Substitutions in a minibinder against a Collimonas PAAR protein

The target is a PAAR motif-containing protein from Collimonas.

Target sequence: MVMRNWLCEPDKPETGGYILPNPAITVTVGNNIRAALIGSKAYCEACKSIGMIAKAGSPRRMNFMGEIALDHDILLCKCPKPPRMIATSTSTHQYDDMAQGAGIAPSATAAVSTLLTSAGSASPP

Starting binder: SRIREEALKLMDDFMELYEKVGGKGISPEYRRRVVREMRKLAKKNPDDEDFLENIQLRIDFILQ

The two are predicted to dock like this:
């Protein structure tokens, strides 16, 4: 069991920046701090671009009006390596994504060879 | 880098629709079509591991 903090609007990418406010979100924590959702936009200071918050680890999420983003989810900005979102706004709103010993890893690494092959070619070194 | 720009454009177009109609409003057929185009782009630049990881992450987002 690995509990991950909910990502919230005041939280930031590890590379600096901010999550774009979305007043349509009605899910809050604590003192009316809006949660961030999968698909929420954030600005990355490192690459100076706006990207989308996407899942890292297990795809399992709480779903209210959208899936709640979690600590260490990734920001799909223009950085070659997506930065992690850092959840510091709450320590009481948490979720176990049921990753069960896999930890919080980008979902993509093992699937790269699948993109390149459908016919059993050896993986590149 | 033109292949990267094409992939980013494809994602931007998907997200524009996503914002208009919400995730549930996008048909599985359209999602599969976008993913197919992303995979074609991945095959055109097979040596760039960062690009391939980025494409796969976008595919994962599109298919959820």
């Amino acid at each position: 069991m690995v509990m991950r903090n909910w990502l919230c609007e005041p939280d930031k990418p590890e590379t600096g920046g901010y999550i774009l406010p979305n007043p349509a979100i009605t899910v809050t924590v604590g003192n009316n701090i809006r949660a961030a959702l999968i698909g929420s936009k954030a600005y990355c200071e490192a690459c100076k671009s706006i990207g989308m918050i996407a899942k890292a680890g297990s795809p399992r999420r709480m779903n209210f009006m959208g899936e709640i983003a979690l600590d260490h989810d990734i920001l799909l900005c223009k950085c070659p390596k997506p930065p992690r979102m850092i959840a510091t706004s709450t320590s009481t709103h948490q979720y176990d994504d049921m990753a069960q010993g896999a930890g919080i890893a980008p979902s993509a690494t093992a699937a790269v060879s699948t993109l390149l092959t459908s016919a059993g070619s050896a993986s590149p070194p | 880098s033109r292949i990267r720009e094409e992939a980013l454009k494809l994602m931007d177009d998907f997200m524009e629709l996503y914002e208009k109609v919400g995730g549930k409003g996008i048909s599985p057929e359209y999602r599969r079509r976008v993913v197919r185009e992303m995979r074609k782009l991945a095959k055109k630049n097979p040596d760039d591991e960062d690009f391939l990881e980025n494409i796969q992450l976008r595919i994962d987002f599109i298919l959820q």

All structures and binding effects here are computed, not measured, so they may be mistaken.

The first mutant is D50Q+R58N. In the starting binder, Asp50 lies against the target's Pro80 and forms a salt bridge with its Lys81, while Arg58 hydrogen bonds to the target backbone at Leu76 and Cys77. The mutant ranks far lower, with no reliable placement on the target. Gln lacks Asp's charge and Asn lacks Arg's reach, so either could be responsible.

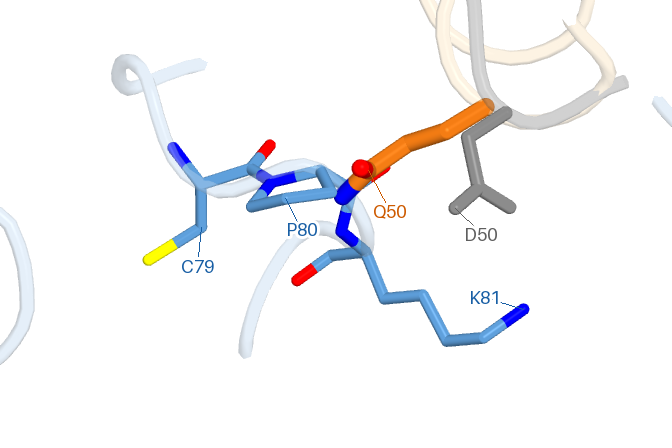
D50Q near target Cys79, Pro80 and Lys81, with the old side chain gray, the new one orange and target residues blue. Here and below, any dashes link polar atoms that lie close in one sampled model; the text follows the consensus of the predictions, so the two can differ.

M11V+K43M changes Met11, which rests on the target's Met52, and Lys43, which grazes its Leu115 and Leu116. This pair underperforms badly in silico, and its binding mode is uncertain. Val is short and a poor helix former, making it a plausible but unproven culprit.

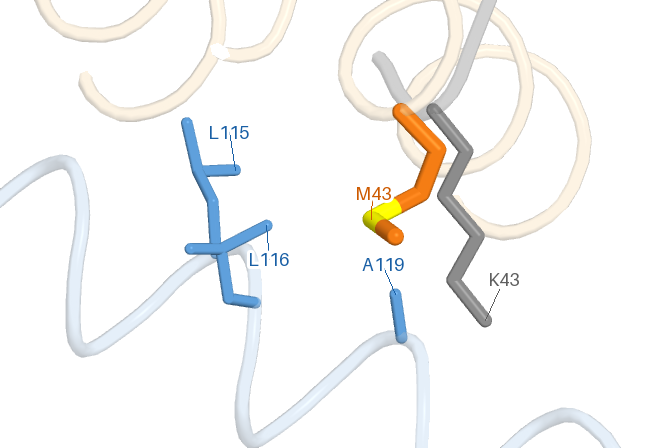
K43M beside target Leu115, Leu116 and Ala119.

L52W+Q56M alters the binder's third helix, where Leu52 touches target Val112 and Leu116, and Gln56 touches target Ala108, Ala111 and Leu115. The change is computed to be strongly unfavorable. No dependable complex emerges, perhaps because Trp is too bulky here, though Met may contribute.

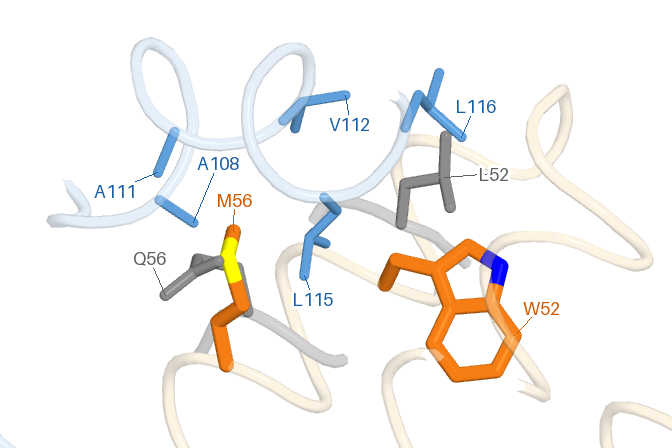
L52W and Q56M with target Ala108, Ala111, Val112, Leu115 and Leu116.

Next is L57Q+F61D. Binder Leu57 sits against the target's Ile74, Leu76, Pro82 and Ala108, and Phe61 covers its Ile38, Gly39 and Ala54. The modelled interaction gets much weaker, and the docking is unresolved. Polar groups on this nonpolar surface would probably shed water without finding partners in return.

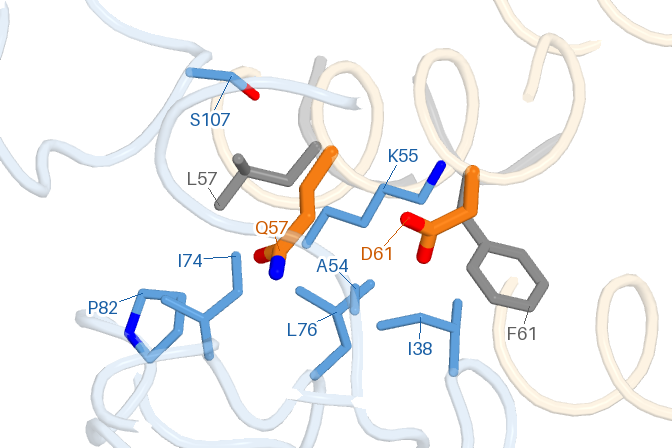
L57Q and F61D among target residues including Ile38, Ala54, Ile74, Leu76 and Pro82.

M11F revisits the first-helix residue that rests on target Met52, and it ranks lower. Phe11 contacts the target's Leu76 instead, while the binder's Leu57 loses touch with that residue. A rigid ring may compete with its neighbor where flexible Met fits alongside.

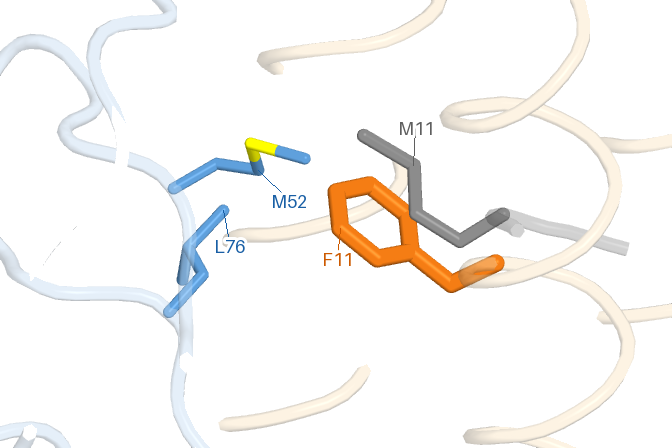
M11F with target Met52 and Leu76.

Q64N shortens the binder's C-terminal residue, which leans on and hydrogen bonds to target Lys55. It underperforms in silico. Asn64 makes no lasting contact and the binder shifts: its Asn54 gains a hydrogen bond to the target's Cys79 backbone, but its Leu57 and Phe61 leave target Leu76 and Gly39, respectively. The shorter amide apparently cannot reach Lys55.

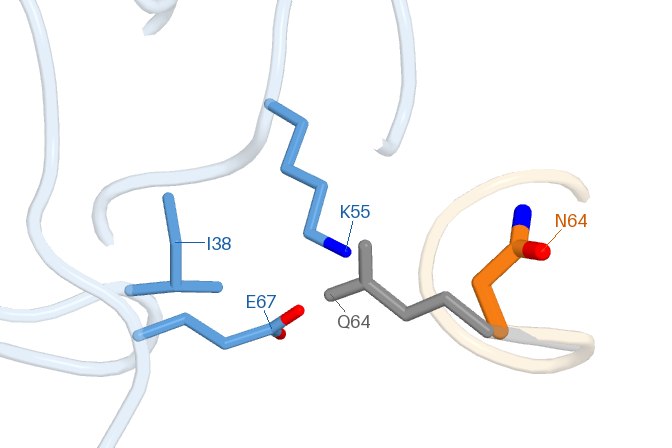
Q64N near target Ile38, Lys55 and Glu67.

R39V+R58F replaces Arg39, which brushes target Leu115 from the second helix, and Arg58, the hydrogen bond donor to the target's Leu76 and Cys77. The result ranks far lower and cannot be placed with confidence. A Phe side chain cannot make those bonds. Both mutants lacking Arg58 fare poorly, which suggests it matters, although each carries another substitution.

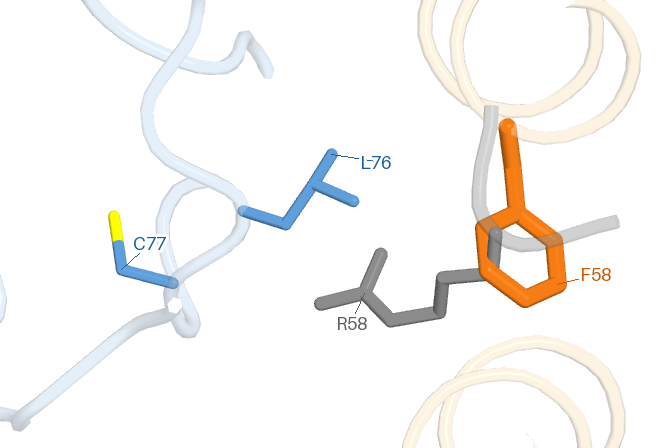
R58F beside target Leu76 and Cys77.

D60N neutralizes a third-helix residue that hydrogen bonds to target Ser107. This is computed to be favorable, and the mutant replaces the starting design as the incumbent. Asn60 itself has no persistent partner. Elsewhere, binder Met15 reaches target Gly51, Tyr18 reaches Gly39, and Asn54 bonds to the Cys79 backbone, while binder Leu57 loses target Leu76. The benefit may come from a small reseating, but the contacts don't show why it happens.

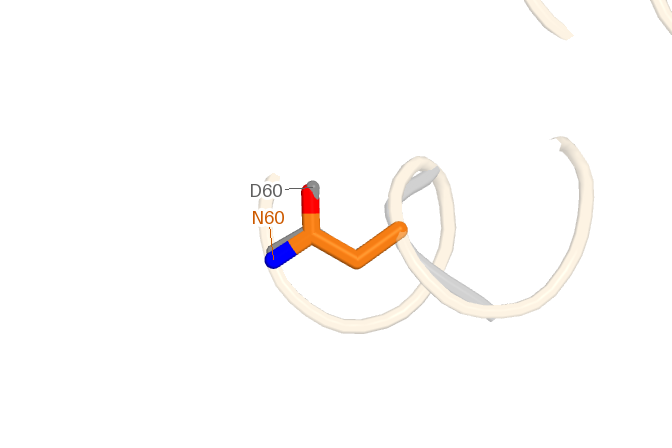
D60N, with no target residue close enough to draw.

F61I, made on this incumbent, swaps out a ring that now spans the target's Gly39, Met52, Ala54 and Leu76. The modelled interaction weakens sharply, leaving no trustworthy arrangement. Hydrophobicity alone seems insufficient: short, beta-branched Ile probably cannot cover the same patch.

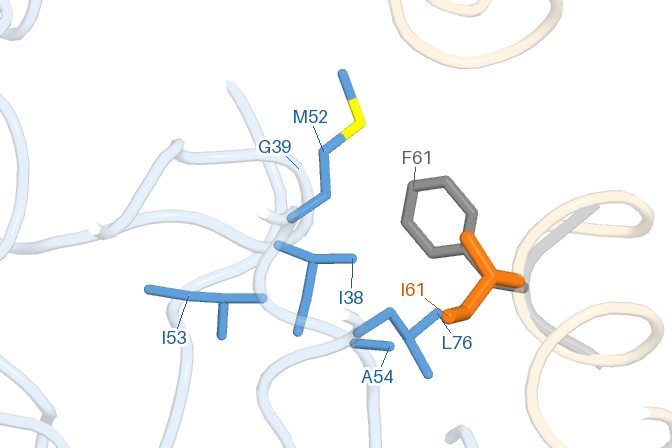
F61I amid target Ile38, Gly39, Met52, Ile53, Ala54 and Leu76.

R4L+Q64G edits both ends of the binder. In the incumbent, Arg4 hydrogen bonds to the target's Lys78 backbone, and Gln64 lightly contacts its Ile38, Lys55 and Glu67. The mutant ranks lower. Neither new residue holds on to the target, and binder Met15, Tyr18 and Phe61 lose target Gly51, Gly39 and Met52, respectively. The terminal polar residues may help steady the central packing.

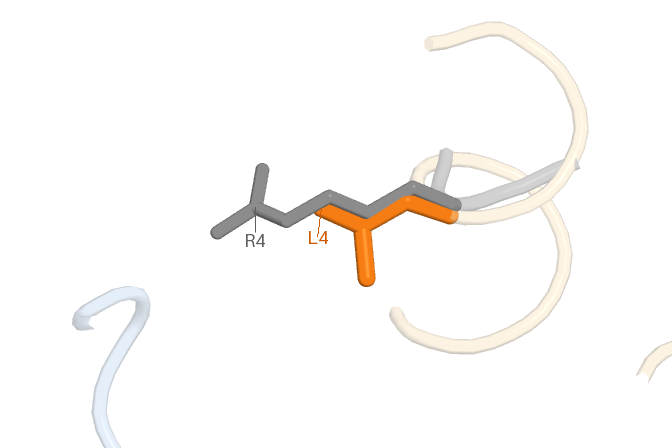
R4L, with no target residue within drawing range.

M15D changes a first-helix residue lying across target Gly51 and Met52. It underperforms by a wide margin in silico. Asp15 only skims Met52, and binder Phe61 loses target Gly39. Binder Arg58 moves its backbone bond from target Cys77 to Leu76, and binder Asp12 gains a salt bridge to target Lys78. That evidently cannot offset putting a short, charged group on a nonpolar patch.

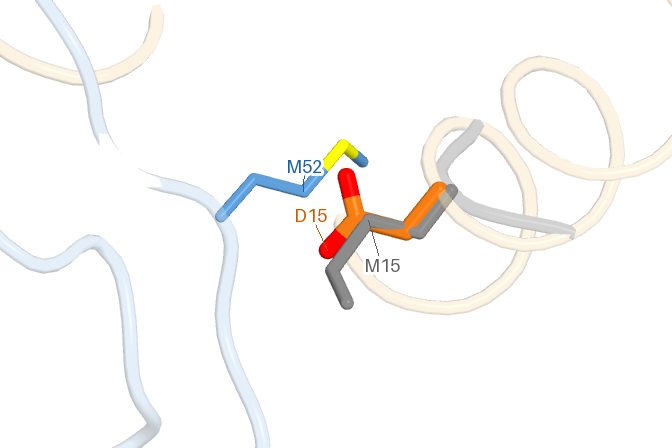
M15D next to target Met52.

In D50Y+L57M, the outgoing residues are Asp50, paired with target Lys81, and Leu57, nestled against target Ile74 and Pro82. The combination is computed to be very unfavorable. Met57 keeps Leu's partners, but Tyr50 merely rests against Lys81, and binder Tyr18 loses target Gly39. The missing salt bridge is the more visible suspect, though the two effects aren't separated.

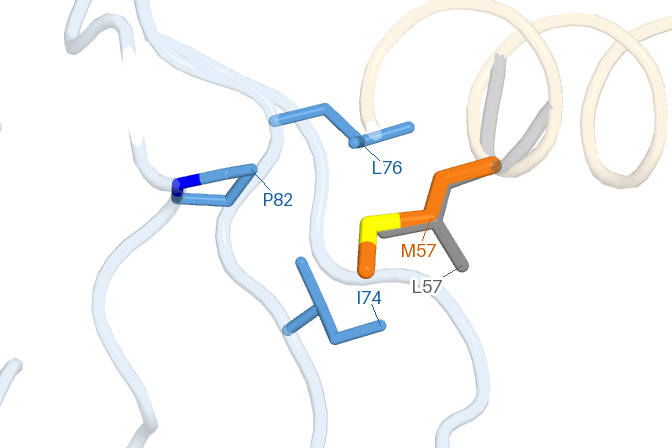
L57M with target Ile74, Leu76 and Pro82.

M15I+F61W alters two binder residues that both touch target Met52, with Met15 also on the target's Gly51 and Phe61 on its Gly39, Ala54 and Leu76. It ranks far lower, with no convincing bound structure. Both stay hydrophobic, so shape is the likely problem: Ile may be too stubby, Trp too large, or both.

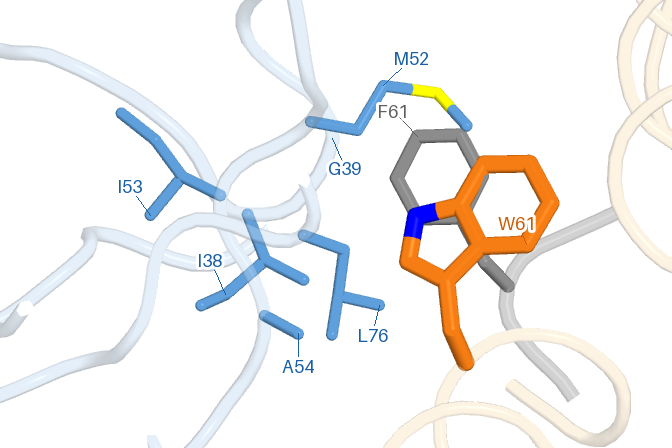
F61W among target Ile38, Gly39, Met52, Ile53, Ala54 and Leu76.

L8F+E49P changes Leu8, which lies along target Lys78, and Glu49, which has no regular partner on the target. The mutant outperforms the incumbent in silico and takes its place. Phe8 stays on Lys78, and Pro49 stays out of contact. Binder Leu57 and Arg58 regain their packing and hydrogen bond, respectively, with target Leu76, while binder Asn54 trades its bond to target Cys79 for contact with Pro82. The ring may cover the lysine's aliphatic stem better, or Pro may stiffen the start of the third helix.

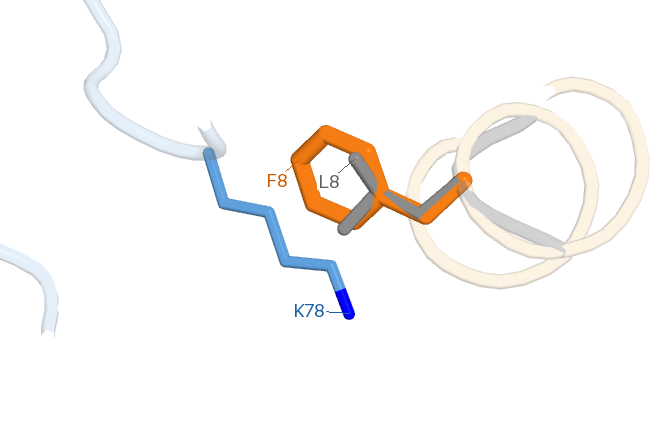
L8F against target Lys78.

Q56R+F61M follows, with binder Gln56 currently touching target Ala108 and Ala111, and Phe61 touching target Ile38, Gly39, Met52, Ala54 and Leu76. The modelled interaction gets stronger, making this the new incumbent. Arg56 lies on Ala111 and Val112, and Met61 retains Ile38, Ala54 and Leu76. Binder Phe14 now meets target Met52 and binder Met15 meets target Lys41, while Asp50 keeps its salt bridge with less packing. Long, flexible Met may adapt to the patch in a way Ile and Trp cannot, but Arg56 could equally explain the gain.

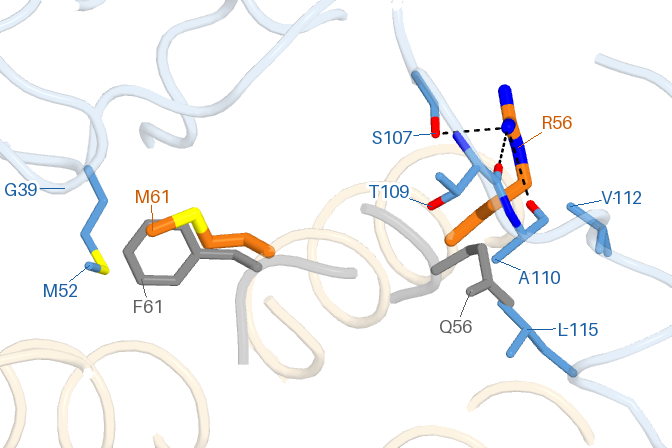
Q56R and F61M with target residues including Gly39, Met52, Val112 and Leu115.

F8V+E19K replaces Phe8, on target Lys78, and Glu19, which forms a salt bridge with target Lys41. The pair ranks far lower, and its position on the target is unclear. Lys19 would face a like charge and Val8 offers less surface, so both may hurt.

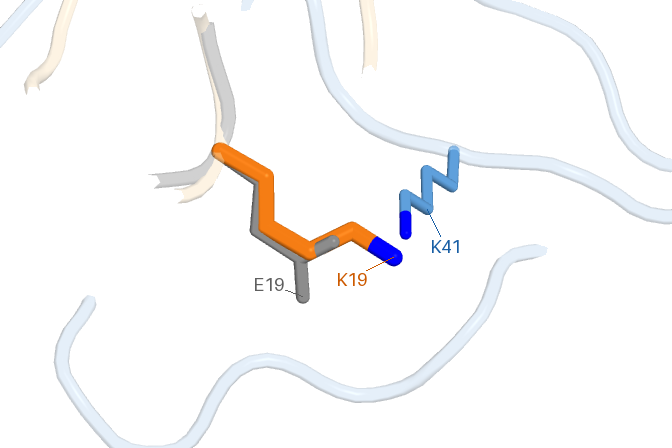
E19K facing target Lys41.

N54I changes a third-helix residue that hydrogen bonds to the target's Pro80 backbone and touches its Pro82. It ranks about level with the incumbent, which is kept. Ile54 makes only glancing contact with Pro80, and binder Asp50 loses its salt bridge to target Lys81. The contacts don't explain why this costs so little, and they caution against treating that bridge as essential.

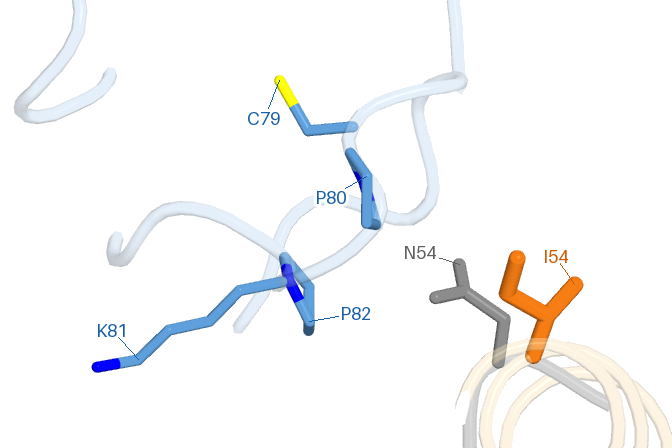
N54I beside target Cys79, Pro80, Lys81 and Pro82.

The best design overall carries L8F+E49P+Q56R+D60N+F61M. It ranks far higher than the starting binder, and its interface is predicted with confidence.

Final binder: SRIREEAFKLMDDFMELYEKVGGKGISPEYRRRVVREMRKLAKKNPDDPDFLENIRLRINMILQ

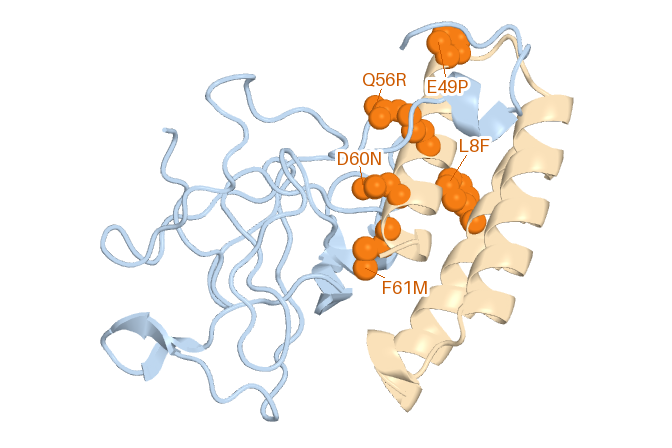
The final complex, with the target pale blue, the binder pale orange and side chains that differ from the start as orange spheres.

The predictions favor a well-fitted nonpolar center. Binder Phe14, Met15 and Tyr18 gather around target Met52, while binder Leu57 and Met61 cover the target's Ile38, Ala54, Ile74, Leu76 and Pro82. Binder positions 11 and 15 do best as Met among the residues tried, and position 61 accepts Met or Phe.

Around that center, the favored pattern pairs the target's lysines with acids or long side chains: binder Glu19 with Lys41, Phe8 with Lys78, Gln64 with Lys55 and, less certainly, Asp50 with Lys81. Binder Arg58 supplies a long hydrogen bond donor for the target backbone at Cys77, and binder Arg56 lies along target Ala111 and Val112. Binder position 60 prefers Asn to Asp, and position 54 tolerates Ile. The models argue against Asp at binder position 15, Ile at 61, Phe at 11 and a shorter residue at 64. On the weaker evidence of paired substitutions, also avoid polar groups at 57 and 61, Trp at 52 or 61, removing Arg58, and placing a positive charge opposite target Lys41.